# Substitutions at the interface between a nanobody and MelA

The target is the VOC domain of the protein MelA from *Shewanella colwelliana*.

Target sequence: GIEFTEFATPDLDFMHKVFIDFGFSKLKKHKQKDIVYYKQNDINFLLNNEKQGFSAQFAKTHGPAISSMGWRVEDANFAFEGAVARGAKPAADEVKDLPYPAIYGIGDSLIYFIDTFGDDNNIYTSDFEA

Starting nanobody, numbered sequentially along the chain: EVQVVESGGGLVQPGGSLRLSCAASGFPPTSIVAIIGWYRQAPGNQHERVAIILRDGETNYPDSVKGRFTISRDNAKNTGYLQMNSLKSEDTAVYYCATLIRDSSNRYSQYWGQGTQVTVSS

Here is the predicted structure of the unmutated complex.
Amino acid sequence: GIEFTEFATPDLDFMHKVFIDFGFSKLKKHKQKDIVYYKQNDINFLLNNEKQGFSAQFAKTHGPAISSMGWRVEDANFAFEGAVARGAKPAADEVKDLPYPAIYGIGDSLIYFIDTFGDDNNIYTSDFEA
Amino acid sequence: EVQVVESGGGLVQPGGSLRLSCAASGFPPTSIVAIIGWYRQAPGNQHERVAIILRDGETNYPDSVKGRFTISRDNAKNTGYLQMNSLKSEDTAVYYCATLIRDSSNRYSQYWGQGTQVTVSS
């Protein structure tokens, strides 16, 4: 299943308001990157405000859009290595804003493989702070 | 500094064989060479993948080389090998080794060798 959806936008304040109006709660901010975590029930949204890097360039090229998704897998390394072996293009570490293995997807968006999810041990408790 | 070094290229007659080697070094012992792959490029053409091997030994080949080329690896030496048999003039290209290396934080980086020329000619 999908663990998160990450949005890139040239207009952060507008997208924030849209998320709040649709019932999302702003919960956390990433420890190292300018990325804000929003949640509504089991739906996790990330709003990326980095000025440079993948998300910034994606927003510049495509406008406001979904720049990446996190897919739930049992073993992120196994899933990533298998995808690359079958021809997927790996995203280089210096390209990614998040430290998870990723490939390029539709429209040059990123697909991250996430194997830590659930109530107590998930990326939002390890990599984000209040 | 990570280095990927190819060797074993050269001139061979049609129907002949060559064995290419790809040695990866210059990374901490906590890093793992996850994937070793061989690619080739003839003048005027794009890179073509010719063989991939995962750390567990799983392999993938395109139809153009299947049954003629065999990729293998020695994990203790961080070295990959490409055995090329029944070579054809169409196999003439620069062959590149690419490695995908996973560090202790589960981050991946890709490194390419300098390329080695393989020429199949009478």
């Amino acid at each position: 299943g999908i663990e998160f959806t990450e949005f890139a936008t040239p207009d952060l304040d507008f997208m924030h308001k849209v998320f709040i109006d649709f019932g999302f709660s702003k919960l956390k901010k990433h420890k190292q990157k300018d990325i804000v975590y929003y949640k509504q029930n089991d739906i996790n949204f990330l709003l990326n405000n980095e000025k440079q890097g993948f998300s910034a360039q994606f927003a510049k090229t495509h406008g406001p859009a979904i720049s990446s998704m996190g897919w739930r897998v049992e073993d992120a390394n196994f899933a990533f290595e298998g995808a690359v072996a079958r021809g997927a293009k790996p995203a280089a570490d210096e390209v990614k804003d998040l430290p998870y293995p990723a490939i390029y997807g539709i429209g040059d968006s990123l697909i991250y493989f996430i194997d830590t999810f659930g109530d107590d041990n998930n990326i939002y408790t390890s990599d984000f702070e209040a | 500094e990570v280095q990927v070094v190819e060797s074993g290229g050269g001139l061979v007659q049609p129907g002949g064989s060559l064995r290419l080697s790809c040695a990866a070094s210059g990374f901490p012992p906590t890093s793992i060479v996850a994937i070793i792959g061989w690619y080739r490029q003839a003048p005027g053409n794009q890179h073509e993948r010719v063989a991939i091997i995962l750390r567990d030994g799983e392999t993938n080949y395109p139809d153009s080389v299947k049954g003629r080329f065999t990729i293998s690896r020695d994990n203790a030496k961080n070295t990959g090998y490409l055995q090329m048999n029944s070579l054809k003039s169409e196999d003439t290209a620069v062959y590149y080794c690419a490695t995908l290396i996973r560090d202790s934080s589960n981050r991946y980086s890709q490194y390419w060798g300098q390329g080695t020329q393989v020429t199949v000619s009478s």

All structures and effects described here come from computation, not from experiment.

## CDR3 and the helix bearing target Glu81

The first trial, L100F+R107F, alters two residues of the binder's CDR3 loop: Leu100, which rests on target Phe80, and Arg107, which lies against target Asp93. The predicted effect, relative to the starting design, is to reduce binding. The variant cannot be placed reliably on the target, so neither substitution can be singled out, although phenylalanine is plausibly a poorer neighbour than arginine for an aspartate.

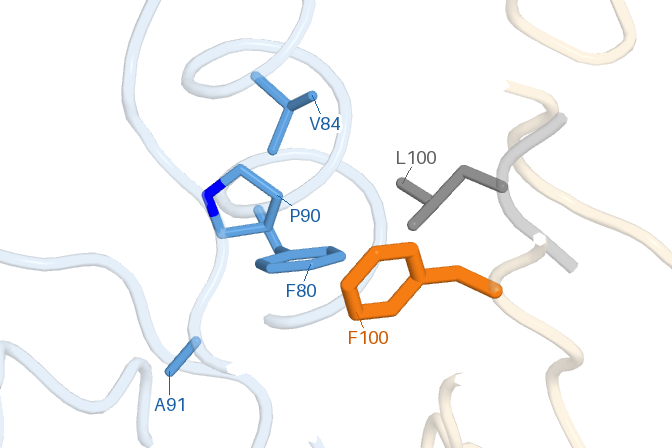
L100F beside target Phe80, Val84 and Pro90, with the old side chain in gray, the new one in orange and target residues in blue. Only one of the repeated predictions is pictured each time, with dashes for its possible hydrogen bonds; the text counts only contacts that most of the models share.

R102L+R107K+Y108R again replaces binder Arg107, along with Arg102, which forms a salt bridge with target Glu81, and Tyr108. The tyrosine hydrogen-bonds to target Asn77 and Glu81 and nestles among these residues, Phe80 and Pro101. Once these substitutions are made, the binder is expected to grip far more loosely. No dependable pose emerges, perhaps because the salt bridge and the aromatic ring disappear together.

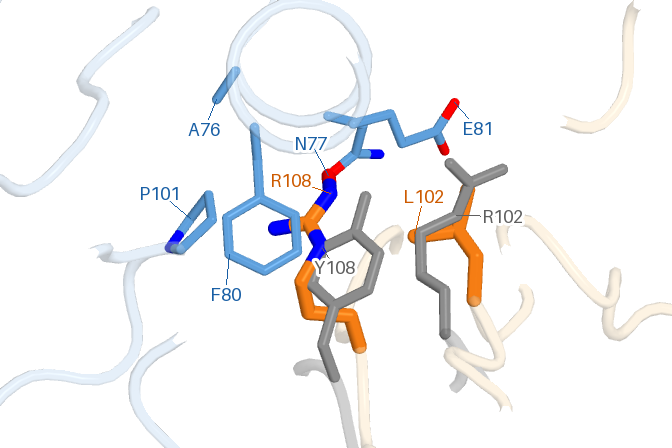
Y108R and R102L with target Asn77, Phe80, Glu81 and Pro101.

N60S+R102T keeps the tyrosine but changes binder Arg102, the partner of target Glu81, and binder Asn60, which grazes target Ala85. The change sharply decreases predicted affinity and leaves the binding mode uncertain. Threonine lacks arginine's reach and charge, making the lost salt bridge the likelier cause.

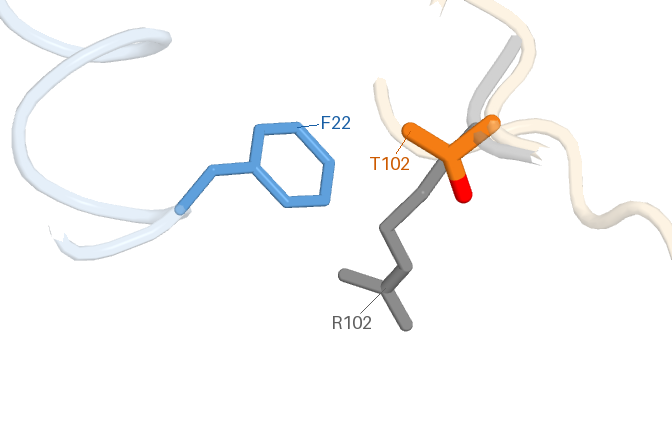
R102T near target Phe22, with the old binder laid onto the new pose.

In A34N+I52M+R107L, the outgoing binder residues are Ala34, marginally touching target Glu81; Ile52, against target Ala85; and Arg107, against target Asp93. This combination greatly worsens modelled binding. Without a credible pose, the contacts cannot say why.

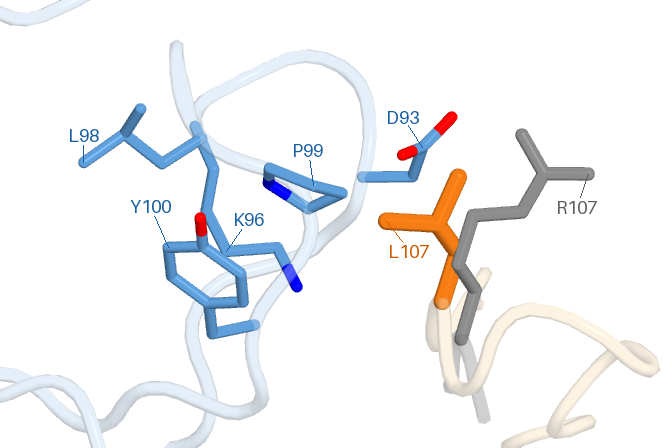
R107L among target Asp93, Lys96, Leu98 and Pro99.

R102Y+Y108R exchanges the binder's arginine and tyrosine, both of which engage target Glu81. What the exchange does, in the prediction, is reduce binding severely. The variant finds no convincing position despite its unchanged composition, suggesting that charge and ring must each sit in a particular place.

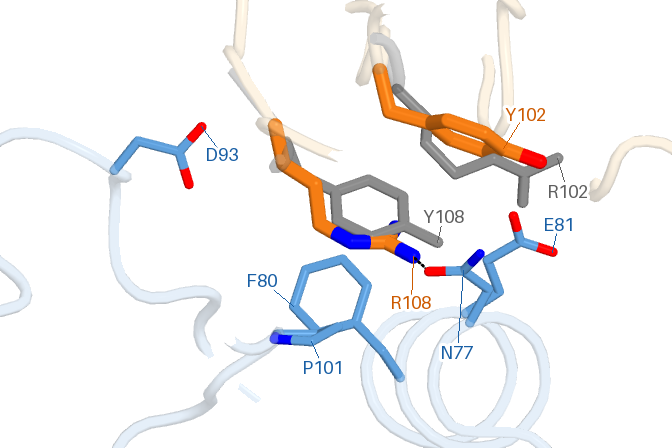
Y108R and R102Y with target Asn77, Phe80, Glu81 and Pro101.

## CDR1, CDR2 and their CDR3 neighbours

I35W+L54F+Y108I enlarges binder Ile35, which contacts target Glu81 and Val84, and binder Leu54, which contacts target Ala85. It also removes the tyrosine bonded to target Asn77 and Glu81. The computed effect on binding is a large reduction, with no trustworthy pose. Crowding against the helix and loss of the tyrosine's hydrogen bonds are both possible causes.

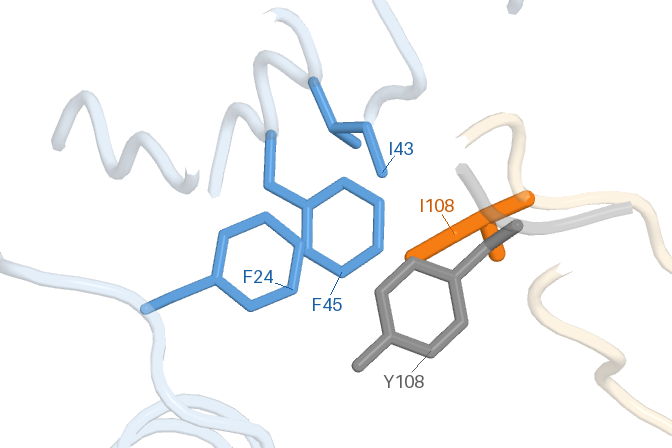
Y108I near target Phe24, Ile43 and Phe45, with the old binder laid onto the new pose.

P29S+S31H+N106G changes Pro29 and Ser31 of CDR1, neither in steady contact with the target, and binder Asn106, which hydrogen-bonds to target Asn77. Once it is made, the binder is predicted to hold about as tightly as the starting design, which remains the best design so far. Binder Gly106 only brushes target Asn77 and Pro101, while framework Arg49 gains a hydrogen bond to the backbone of target Val84. The asparagine's bond thus appears dispensable or readily offset.

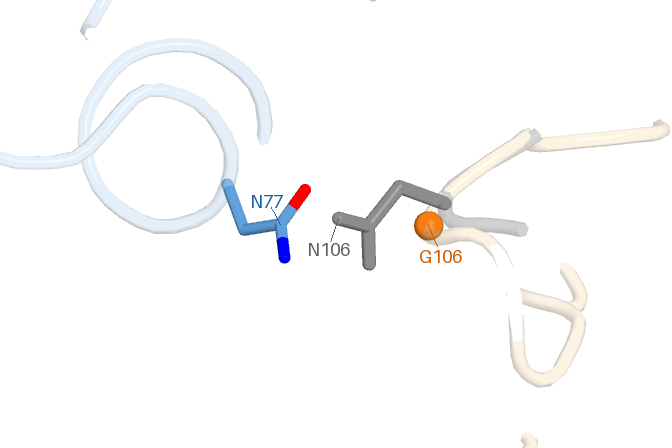
N106G beside target Asn77.

A34Y+I52Y places aromatic rings where binder Ala34 skims target Glu81 and binder Ile52 meets target Ala85. The change greatly decreases computed affinity. The resulting pose is unreliable, but there may simply be too little room against the helix for both rings.

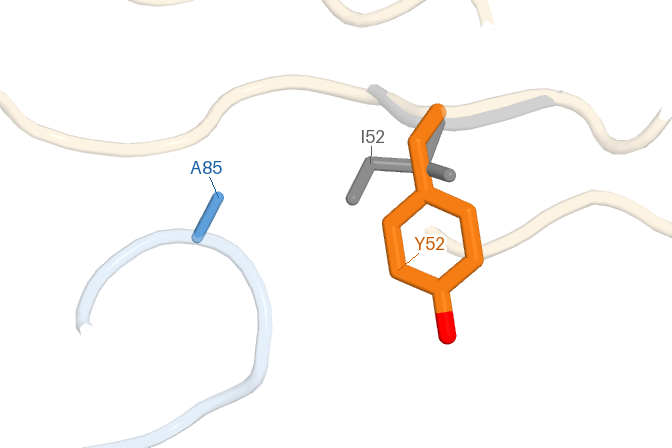
I52Y near target Ala85, with the old binder laid onto the new pose.

Consider N60W+Y108V, which replaces binder Asn60, at the edge of target Ala85, and binder Tyr108, lodged among target Asn77, Phe80, Glu81 and Pro101. It is predicted to worsen binding greatly, and no clear binding mode remains. Valine cannot reproduce the tyrosine's ring or hydroxyl, though the bulky tryptophan may also contribute.

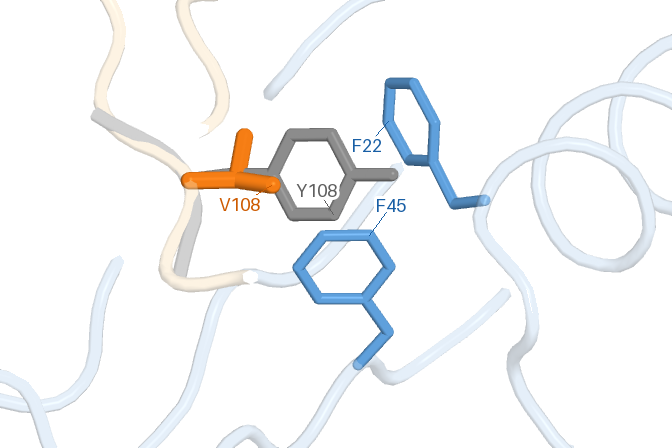
Y108V near target Phe22 and Phe45, with the old binder laid onto the new pose.

A34H+I52F+L100W enlarges the binder residues facing target Glu81, Ala85 and Phe80, respectively. What this does is cut predicted binding steeply. The placement is doubtful, and excess bulk along the helix is again a reasonable inference.

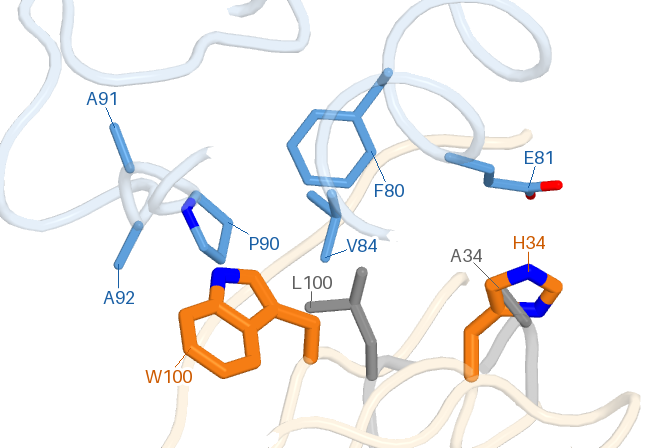
L100W and A34H with target Phe80, Glu81, Val84 and Pro90.

I32Y+A34L+S109G changes binder Ile32 and Ser109, which make no lasting contact, and Ala34, which lightly touches target Glu81. Its modelled effect is to weaken binding greatly, without a well-defined pose. Every larger residue tried at position 34 accompanies a large loss, which suggests a confined space, although none is tested alone.

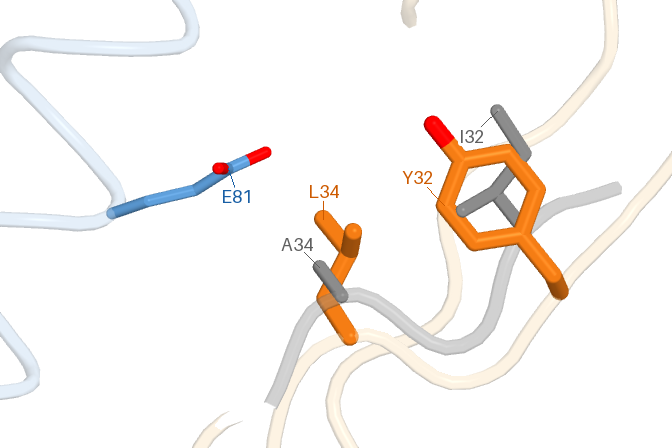
A34L and I32Y with target Glu81.

## CDR3 and the target surface around Pro90 to Pro101

L100F+D103S replaces binder Leu100, against target Phe80, and binder Asp103, which has no steady partner. With these substitutions, the binder is expected to grip more tightly, and both are carried forward. Binder Phe100 keeps target Phe80 and reaches Pro90 and Ala92 as well. Binder Arg107 now meets target Pro99, and binder Ser109 hydrogen-bonds to target Glu94. The ring probably covers this nonpolar patch more fully. Since L100F also appears in the first trial, however, the accompanying substitution evidently matters.

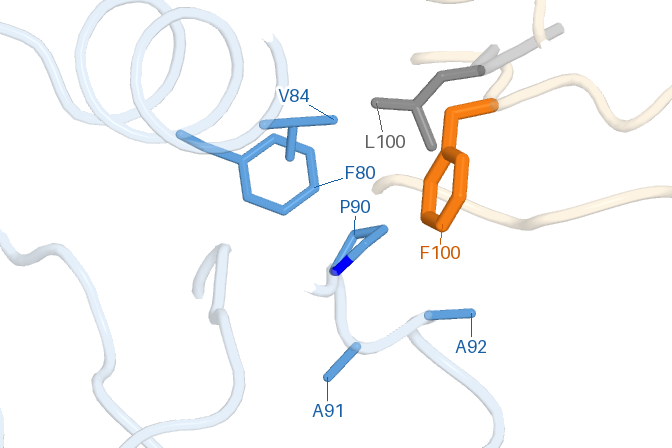
L100F with target Phe80, Val84, Pro90 and Ala92.

N106G+Q110E removes binder Asn106, which touches and hydrogen-bonds to target Asn77, and alters binder Gln110, on the fringe of target Ala92 and Glu94. The change increases predicted affinity, and this variant becomes the best design so far. Both new residues make only glancing contacts, while binder Ile52 gains packing against target Val84. Glycine may let the loop settle differently, but the local contacts do not explain the gain.

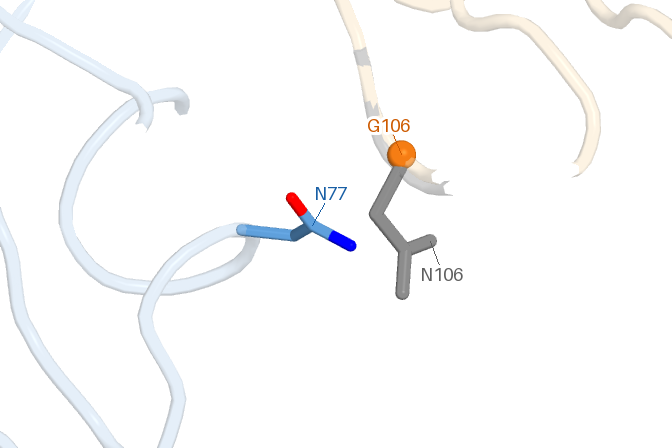
N106G next to target Asn77.

## The surface around target Val84, Ala85 and Pro90

Consider I32R+L54T+D56T, in which binder Leu54 lies against target Glu81 and Ala85, while binder Ile32 and Asp56 have no stable contacts. It improves modelled binding, and all three substitutions are retained. Binder Thr54 keeps only target Ala85, and Arg32 and Thr56 of the binder remain unengaged. Binder Arg49 moves its hydrogen bond from the backbone of target Val84 to that of Gly87. Binder Glu58 takes over from Ile52 against target Ala85, and binder Ile35 leaves target Glu81. The smaller threonine may permit a shift toward the end of the helix.

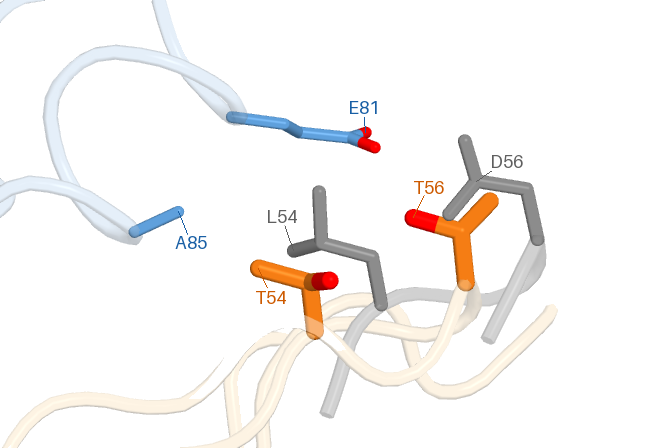
L54T and D56T with target Glu81 and Ala85.

P29S+F100L changes the non-contacting binder Pro29 and reverts Phe100, which now rests on target Pro90 and Ala92. Relative to the best design so far, the variant greatly reduces predicted binding. Binder Leu100 touches target Phe80 and Pro90 but misses Ala92. Binder Ala34 and Ile35 come against target Glu81, binder Arg49 returns to target Val84, and binder Thr54 and Glu58 both lose target Ala85. The nanobody seems to slip back, leaving that alanine poorly covered.

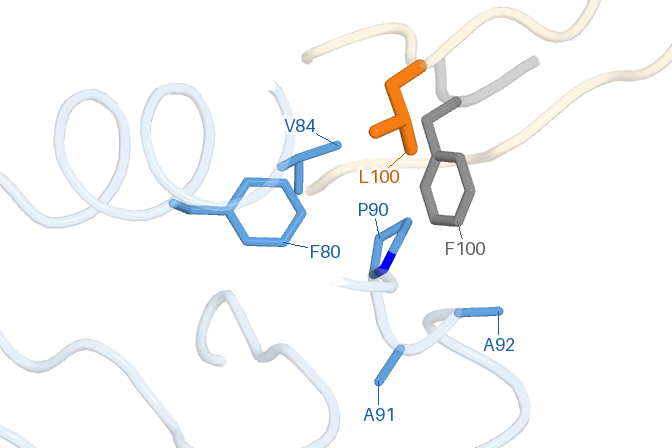
F100L with target Phe80, Pro90 and Ala92.

T54L+F100L reverts binder Thr54, on target Ala85, together with Phe100, on target Pro90 and Ala92. Once both leucines are restored, the predicted grip is about as tight as that of the best design so far, which stands. Binder Leu100 and Arg49 behave as in the preceding trial, but binder Leu54 reaches target Glu81 and Ala85, and binder Ile52 regains the latter. Leucine at 100 may therefore be tolerated when a longer residue at 54 keeps the alanine covered, although the two trials also differ by P29S.

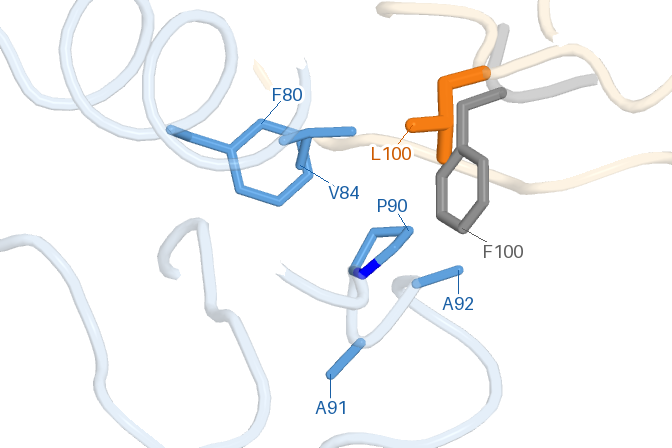
F100L among target Phe80, Val84, Pro90 and Ala92.

I52V+E110Q shortens binder Ile52, which leans on target Val84, and neutralizes binder Glu110, whose backbone hydrogen-bonds to target Glu94. The change decreases computed affinity. Binder Val52 scarcely reaches target Val84, binder Gln110 keeps the backbone bond, and binder Arg107 loses its packing against target Asp93. Poorer nonpolar contact is a likely cause, though an effect of the charge cannot be excluded.

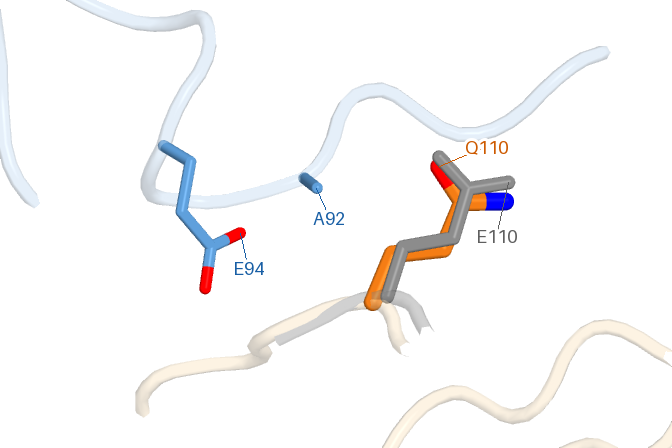
E110Q beside target Ala92 and Glu94.

Consider I35W+R102H, which replaces binder Ile35, seated on target Phe80 and Val84, and binder Arg102, which touches target Asn77 and pairs with Glu81. It greatly worsens predicted binding, and the pose becomes uncertain. Tryptophan may be too large here, and the shorter, mostly neutral histidine is unlikely to sustain the salt bridge.

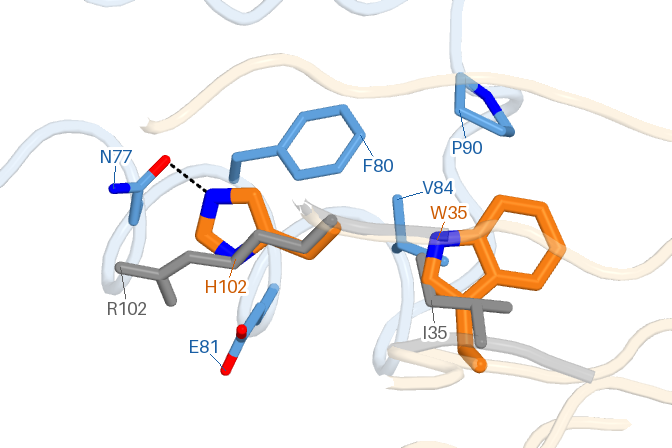
I35W and R102H with target Asn77, Phe80, Glu81 and Val84.

## The interface as a whole

The best design overall carries I32R+L54T+D56T+L100F+D103S+N106G+Q110E. It is predicted to bind far better than the starting nanobody, with moderate confidence in the modelled interface.

Final sequence: EVQVVESGGGLVQPGGSLRLSCAASGFPPTSRVAIIGWYRQAPGNQHERVAIITRTGETNYPDSVKGRFTISRDNAKNTGYLQMNSLKSEDTAVYYCATFIRSSSGRYSEYWGQGTQVTVSS

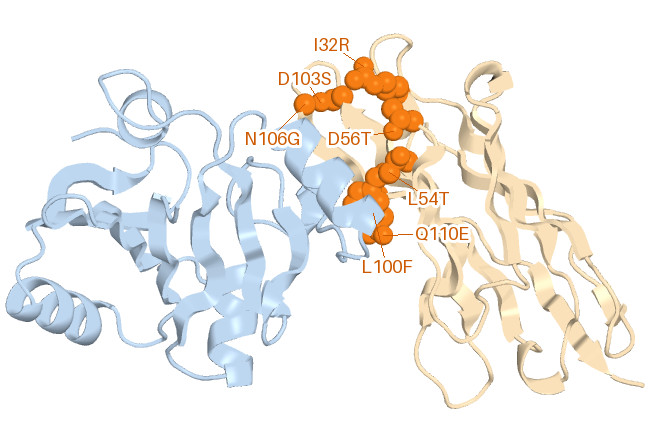
The final complex, with the target in pale blue, the binder in pale orange and side chains that differ from the start as orange spheres.

The predictions favor a binder anchored to the target's Asn77–Ala85 helix by CDR3. Binder Arg102 supplies a long, positive side chain for target Glu81, and binder Tyr108 combines aromatic packing on target Phe80 and Pro101 with hydrogen bonds to Asn77 and Glu81. Phenylalanine at binder position 100 extends the contact to target Pro90 and Ala92, and seems especially useful alongside binder Thr54. Binder Arg107 forms a salt bridge with target Asp93, while Ser109 and the backbone of Glu110 in the binder hydrogen-bond to target Glu94.

Farther along the helix, the models favor medium-sized aliphatic residues, binder Ile35 and Ile52, against target Val84. They also favor keeping target Ala85 covered, here by binder Thr54 and Glu58, while binder Asn60 and Arg49 hydrogen-bond to the nearby target backbone. They disfavor replacing binder Arg102 or Tyr108, enlarging Ala34, placing aromatic rings at 35 or 52, and possibly shortening Ile52. Because every trial combines substitutions, each of these preferences remains an inference.